User: What chemical problem does this site on the antibiotic biosynthesis monooxygenase from Bacteroidales pose for a 91-residue minibinder?

Target: MTKTIVIAKIEIIKGKEAEYLSLVAPLKEMTKTEAGNLTYKLYKEVDNTSEYIAYEEYVNQEAFKQHCSTKLFASFVEQVKPLLAKEMDIQIF

Starting binder: GLEEKAERVIEFLKKQGVDFVAAPPVNENEDEDEDDEENQFYVVNAFLGNRLKTVTYSKRKFSKITAKLMRVAEEDLEEFAEEFLEEFLAQ

Here is the predicted structure of the unmutated complex.
Amino acid sequence: MTKTIVIAKIEIIKGKEAEYLSLVAPLKEMTKTEAGNLTYKLYKEVDNTSEYIAYEEYVNQEAFKQHCSTKLFASFVEQVKPLLAKEMDIQIF
Amino acid sequence: GLEEKAERVIEFLKKQGVDFVAAPPVNENEDEDEDDEENQFYVVNAFLGNRLKTVTYSKRKFSKITAKLMRVAEEDLEEFAEEFLEEFLAQ
Repeated sequence: MTKTIVIAKIEIIKGKEAEYLSLVAPLKEMTKTEAGNLTYKLYKEVDNTSEYIAYEEYVNQEAFKQHCSTKLFASFVEQVKPLLAKEMDIQIF
Repeated sequence: GLEEKAERVIEFLKKQGVDFVAAPPVNENEDEDEDDEENQFYVVNAFLGNRLKTVTYSKRKFSKITAKLMRVAEEDLEEFAEEFLEEFLAQ
């Protein structure tokens, strides 16, 4: 049985961090009700307050695909764009 | 029809290693003046091996893409698919 690990690297425009955290909070909260999600943790870089990593675990790839197919995920992706210093780097293991 | 052509495009791209999954359309304003589809958008997810790339299409742009697909002849569907993927990755 192989879980799926997702690592998203996020770099936020200086000064927009509070806005980003406000956008991501509902997304993180939603994962608590997703049966296929095992973990959603957001980490901030110690020496650079604008860099974040979202560490996510899902029971399988289909569960992550379902997460990405939600309206809340779609809304998050669109609304976060003006806050990003560069495109999000989302890798799946 | 459109659905059959879309399935063939998606299947062709999947054989090339790109798995496309779309979310349902999302309406940015929840009040309903809903006056029209201009406020809707579509998020298209492409799973590229171990990476996810996501592109947002306005309803208008998405409708133009589907209208173009409806006009594509069967023998040209693979060319359409390759052009779509190229444009998607350039976003």

Model: The site combines an exposed strand edge with neighboring helices. A binder has to satisfy backbone hydrogen bonds, cover nonpolar side chains and accommodate the charges around them. The starting binder, our first working design, meets it with a three-stranded sheet, pairing its backbone with target I90 and I92. All structures and binding effects here are computed predictions, not experimental measurements.

User: What does P25→F do in the binder's first strand?

Model: Predicted binding is essentially unchanged, and the mutation is not kept. Both proline and phenylalanine only graze target K71. Binder V21 gains contact with target K65 and binder E28 hydrogen-bonds to target S75 and Q79, while binder A23 leaves target S69.

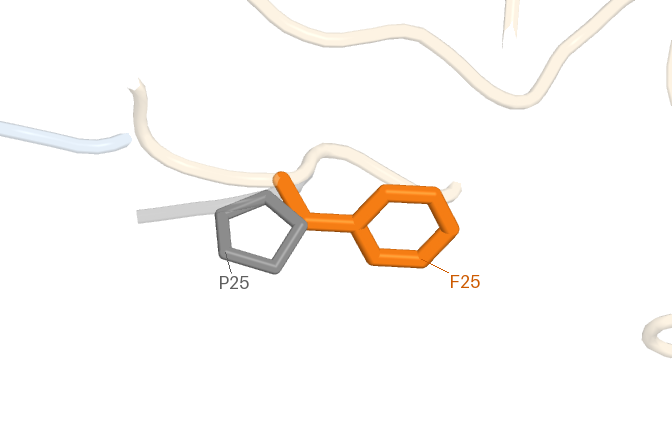
P25→F, with no target residue near enough to draw; close-ups show old side chains in gray, new ones in orange and target residues in blue. Here and below, any dashes link polar atoms that lie close in one sampled model; the text goes by what most predictions agree on, which may be fewer bonds.

User: And N50→S, in the loop before the third strand?

Model: It is predicted to be tolerated, with no advantage, so N50 stays. Either residue hydrogen-bonds to target I92 backbone to backbone, which needs no particular side chain.

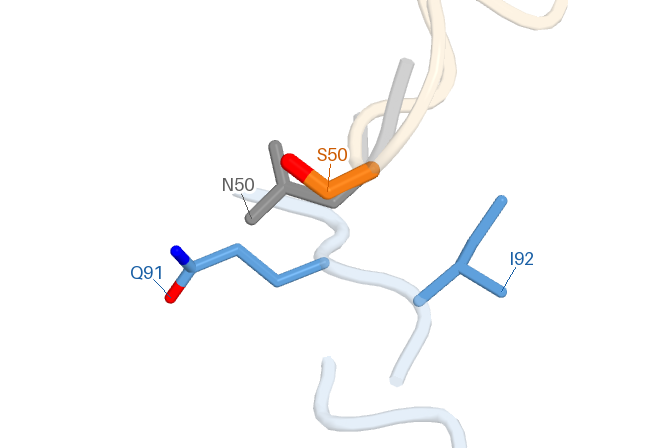
N50→S beside target Q91 and I92.

User: What about V43→W/L52→F, in the second and third strands?

Model: The pair ranks lower. In the working design, binder V43 rests on target A74, and binder L52 on target F64 and I90. The variant has no reliable modelled placement. Crowding by the larger rings is plausible, but neither mutation can be singled out.

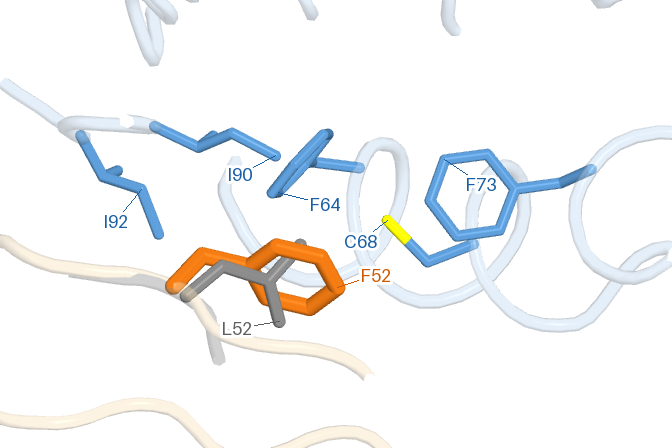
L52→F among target F64, C68, F73, I90 and I92.

User: How does D19→Y fare in the first strand?

Model: It brings a predicted loss. The aspartate forms a salt bridge with target K65, whereas tyrosine hardly reaches that lysine. The ring apparently offers too little packing to replace the charge pair.

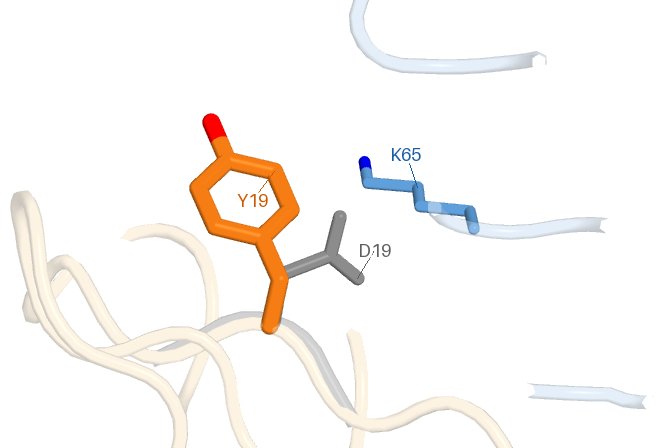
D19→Y beside target K65.

User: What happens with V43→D?

Model: Predicted binding is reduced. Aspartate still sits against target A74, but binder T56 loses its hydrogen bond to target E78. A carboxylate is costly to shield from water, so it probably suits this nonpolar spot less than valine does.

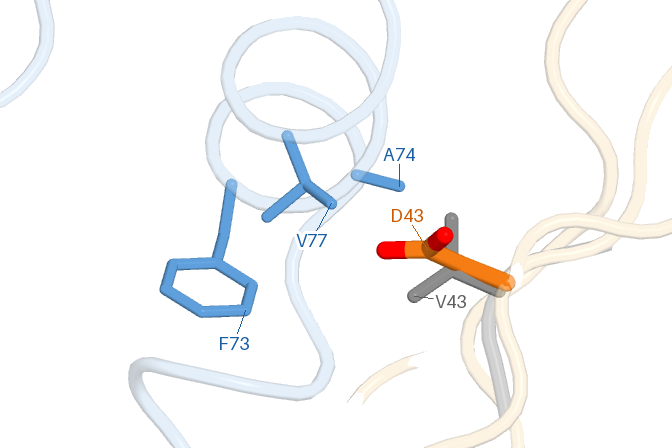
V43→D near target F73, A74 and V77.

User: And V43→W/K53→N, in the second and third strands?

Model: This trial ranks far lower. It replaces the valine on target A74 and removes the lysine that pairs with target E87. The binder cannot be placed with confidence, so the new contacts and each mutation's share are unknown.

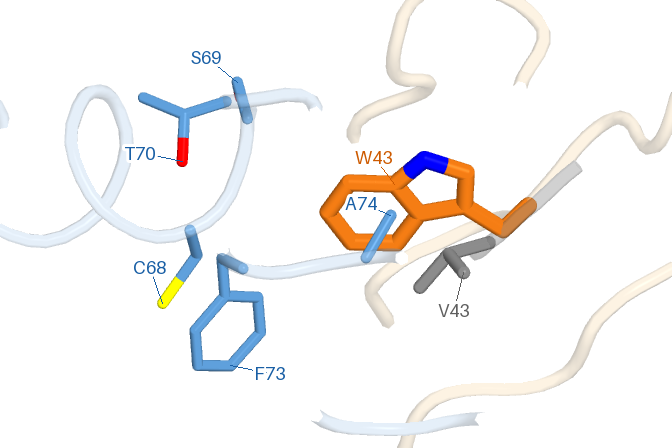
V43→W near target C68, S69, F73 and A74.

User: What does V43→Y do alone?

Model: It causes a large predicted loss, with no dependable bound arrangement. Taken with the other variants here, this suggests that the space over target A74 favors a compact, nonpolar side chain.

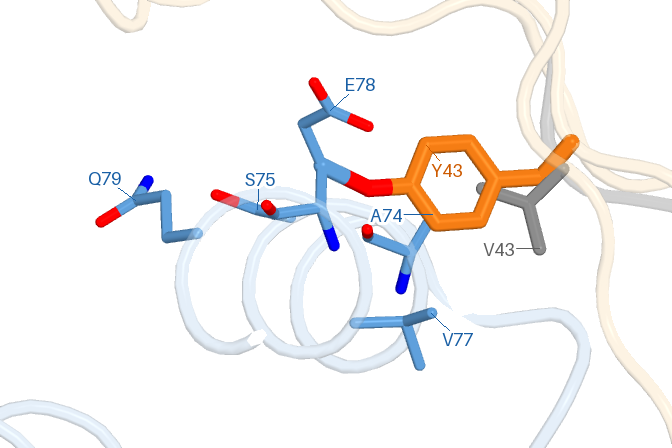
V43→Y near target A74, V77 and E78.

User: How about D19→L/R51→K, in the first and third strands?

Model: The combination is predicted to be very damaging. Binder D19 and R51 form salt bridges with target K65 and D89, respectively. Leucine has no charge, while lysine stays positive but lacks arginine's broad hydrogen-bonding tip. Either could matter, and the variant's position is uncertain.

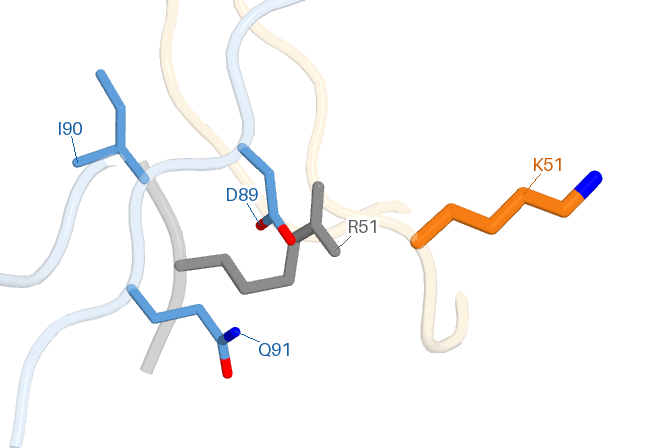
R51→K, overlaid on the earlier design's pose, near target D89, I90 and Q91.

User: What comes of P25→F/F41→Y, in the first and second strands?

Model: A large predicted gain makes this the working design. Binder F25 still only brushes target K71, and binder Y41 lies against target E78 as phenylalanine did. Elsewhere, binder V21 and P24 settle against target K65 and S69, and binder K14 nears the like charge of target K65. Binder A23, F47 and K53 lose their contacts with target S69, C68 and E87, respectively.

Since P25→F alone changes little, the tyrosine appears to make the difference, perhaps in concert with F25. Its hydroxyl may suit the polar surroundings, though no new hydrogen bond explains the gain.

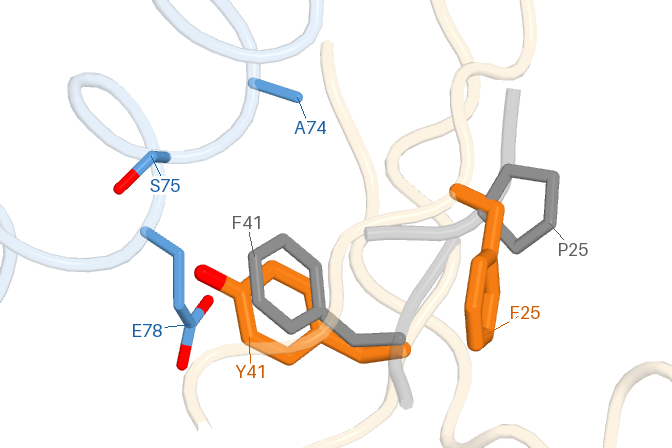
P25→F/F41→Y with target A74, S75 and E78.

User: What about V26→S/Y41→T, in those same strands?

Model: Predicted binding is sharply reduced. Binder V26 covers target A74, but serine makes no lasting contact, and binder P24 loses its packing on target S69 and A74. Threonine keeps contact with target E78 and adds a hydrogen bond to it, which seemingly cannot offset the lost nonpolar cover.

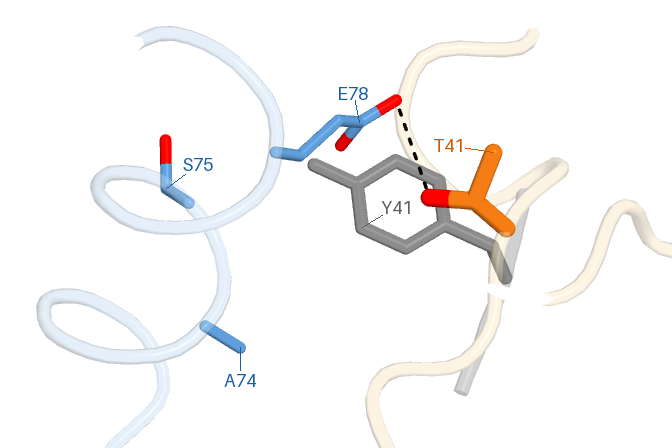
Y41→T near target A74, S75 and E78.

User: And N50→F, in the loop?

Model: It ranks lower. The backbone bond to target I92 survives, while binder F47 trades target Q61 for C68 and binder K53 regains target E87. These contacts do not clearly explain the loss, but since serine is tolerated in the starting design, the loop may prefer small polar residues.

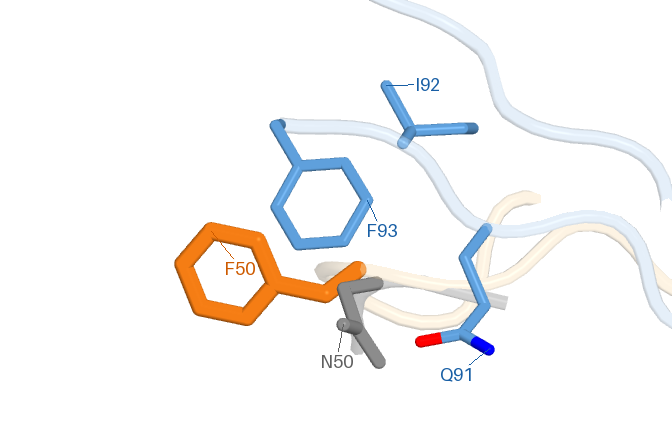
N50→F beside target Q91, I92 and F93.

User: How does N50→S/T54→M fare, in the loop and third strand?

Model: The predicted loss is large, and no trustworthy complex emerges. Binder T54 sits against target V77, where a longer methionine may not fit. That makes T54→M the likelier cause, although the neutral result for N50→S comes from an earlier design.

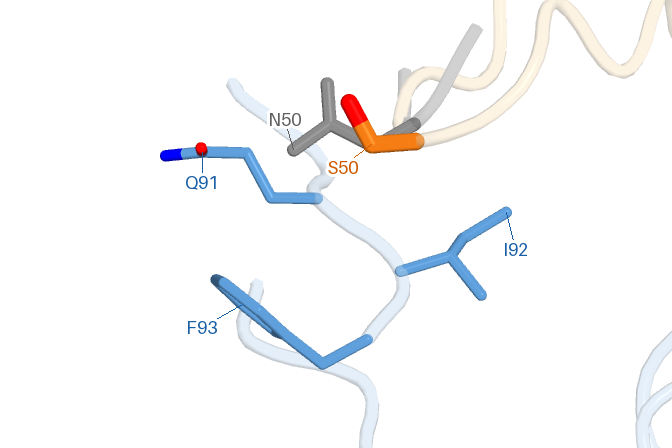
N50→S near target Q91, I92 and F93.

User: What does R51→N do in the third strand?

Model: It ranks far lower. Arginine forms a salt bridge with target D89 and lies along target Q91, whereas the short, neutral asparagine merely skims that strand. Charge and reach probably both count here.

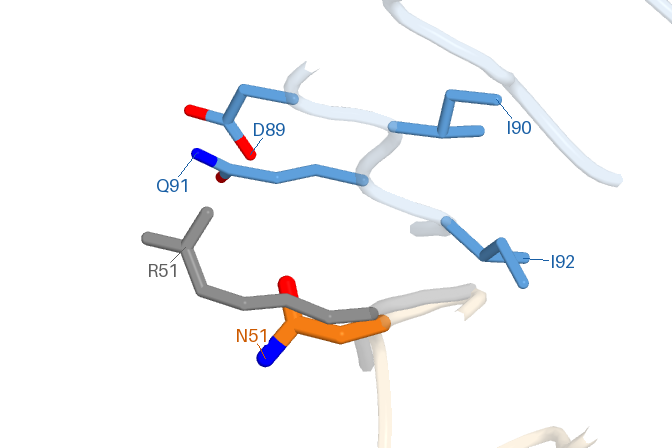
R51→N along target D89, I90, Q91 and I92.

User: And the loop mutations E28→L/V72→A?

Model: Together they are predicted to be highly damaging. Binder E28 hydrogen-bonds to target S75 and Q79, which a leucine side chain cannot do. Binder V72 has no persistent target contact but could support the fold. With the variant's placement unresolved, the cause stays open.

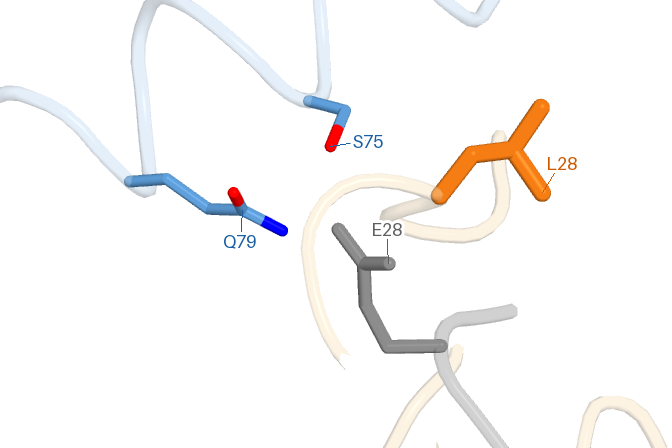
E28→L, overlaid on the earlier design's pose, near target S75 and Q79.

User: What about E28→I/Y41→N?

Model: Predicted binding falls steeply, and the model settles on no clear arrangement. The pair removes both the carboxylate that bonds to target S75 and Q79 and the ring against target E78. Either loss might loosen the hold on that helix.

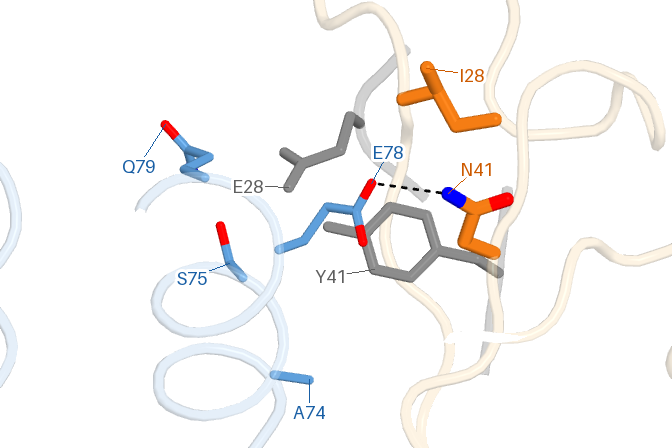
E28→I/Y41→N near target A74, S75, E78 and Q79.

User: How does P24→E/L52→F do, in the first and third strands?

Model: It ranks far lower. Binder P24 rests on target S69 and A74, but glutamate scarcely meets S69, and binder V26 also loses target A74. Binder F52 keeps leucine's contacts and adds target C68, F73 and I92. Touching more residues need not mean a better fit: the ring may crowd the site, or uncovering target A74 may outweigh its contribution.

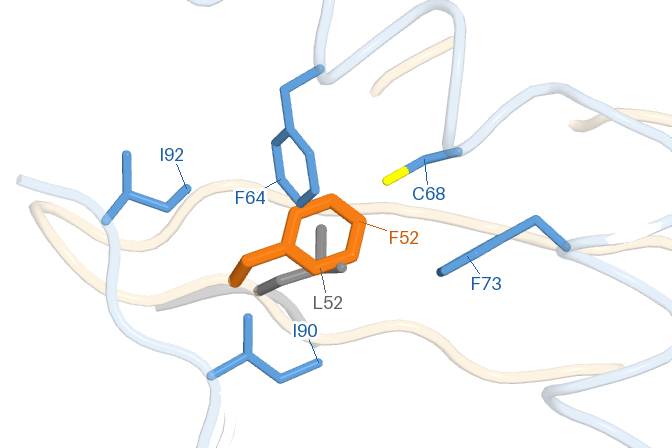
L52→F surrounded by target F64, C68, F73, I90 and I92.

User: And Y41→T/T56→R, in the second and third strands?

Model: This brings a large predicted loss. Binder T41 adds a hydrogen bond to target E78, but those from binder T56 to target E78 and K81 disappear, as does the one from binder E28 to target Q79. Arginine leans on target E78 without forming a salt bridge, so a nearby opposite charge does not guarantee pairing.

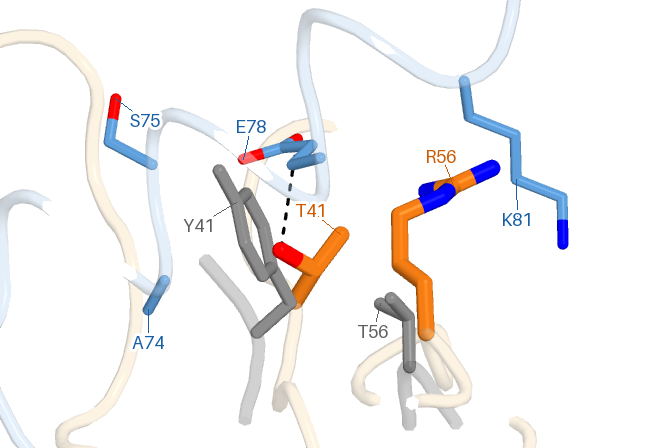
Y41→T/T56→R near target A74, S75, E78 and K81.

User: What does P24→V do in the first strand?

Model: Predicted binding is improved, and the mutation joins the working design. Valine keeps proline's contacts with target S69 and A74 and adds target K71, while binder L52 gains target F73. A branched, nonpolar residue suits a strand and probably fits this surface more closely.

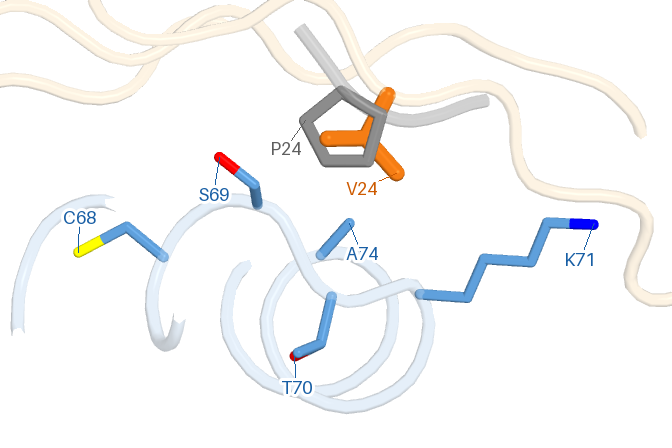
P24→V near target S69, K71 and A74.

User: How about F25→R/Y41→H?

Model: The pair ranks far lower. Arginine, like phenylalanine, only grazes target K71, while histidine fails to keep tyrosine's contact with target E78. Binder E28 loses its bonds to target S75 and Q79, and binder V43 leaves target V77. The contacts point toward position 41, though this trial does not isolate it.

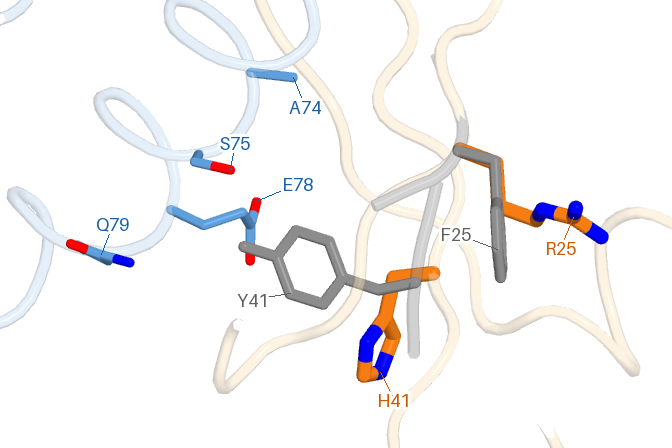
F25→R/Y41→H with target A74, S75, E78 and Q79.

User: Which design ranks highest overall?

Model: The one carrying P24→V/P25→F/F41→Y. It ranks far above the start, and its interface is predicted with confidence.

Final binder: GLEEKAERVIEFLKKQGVDFVAAVFVNENEDEDEDDEENQYYVVNAFLGNRLKTVTYSKRKFSKITAKLMRVAEEDLEEFAEEFLEEFLAQ

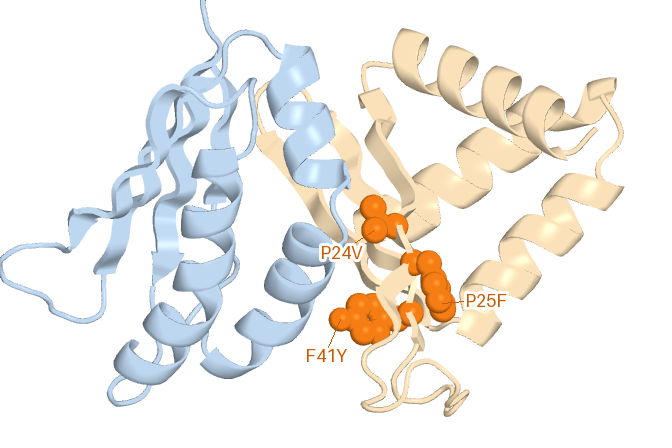
The final complex, with the target pale blue, the binder pale orange and the side chains from P24→V/P25→F/F41→Y as orange spheres.

User: So what does this target want from a binder?

Model: At the strand edge, the predictions favor backbone pairing from binder positions 50 and 52 to target I92 and I90, with a small polar residue at 50. Binder F47 and L52 cover the adjoining nonpolar patch. On either side, they favor an acid at binder 19 for target K65 and arginine at binder 51 for target D89. The salt bridge to target E87 appears dispensable.

Over target A74, the favored design has compact nonpolar side chains, with valines at binder 24, 26 and 43. Tyrosine at binder 41, accompanied by F25, is the best-ranked partner for target E78. The design also keeps binder T54 against target V77, along with hydrogen bonds from binder E28 to target S75 and Q79, binder N45 to the backbone of target C68, and binder T56 to target E78 and K81.

Single mutations in the binder argue against a large ring or an acid at 43, phenylalanine at 50, and giving up the charge at 19 or 51. Less directly, the paired mutations argue against enlarging 52, 54 or 56, making 24 or 26 polar, making 28 nonpolar, or exchanging Y41 for a smaller polar residue.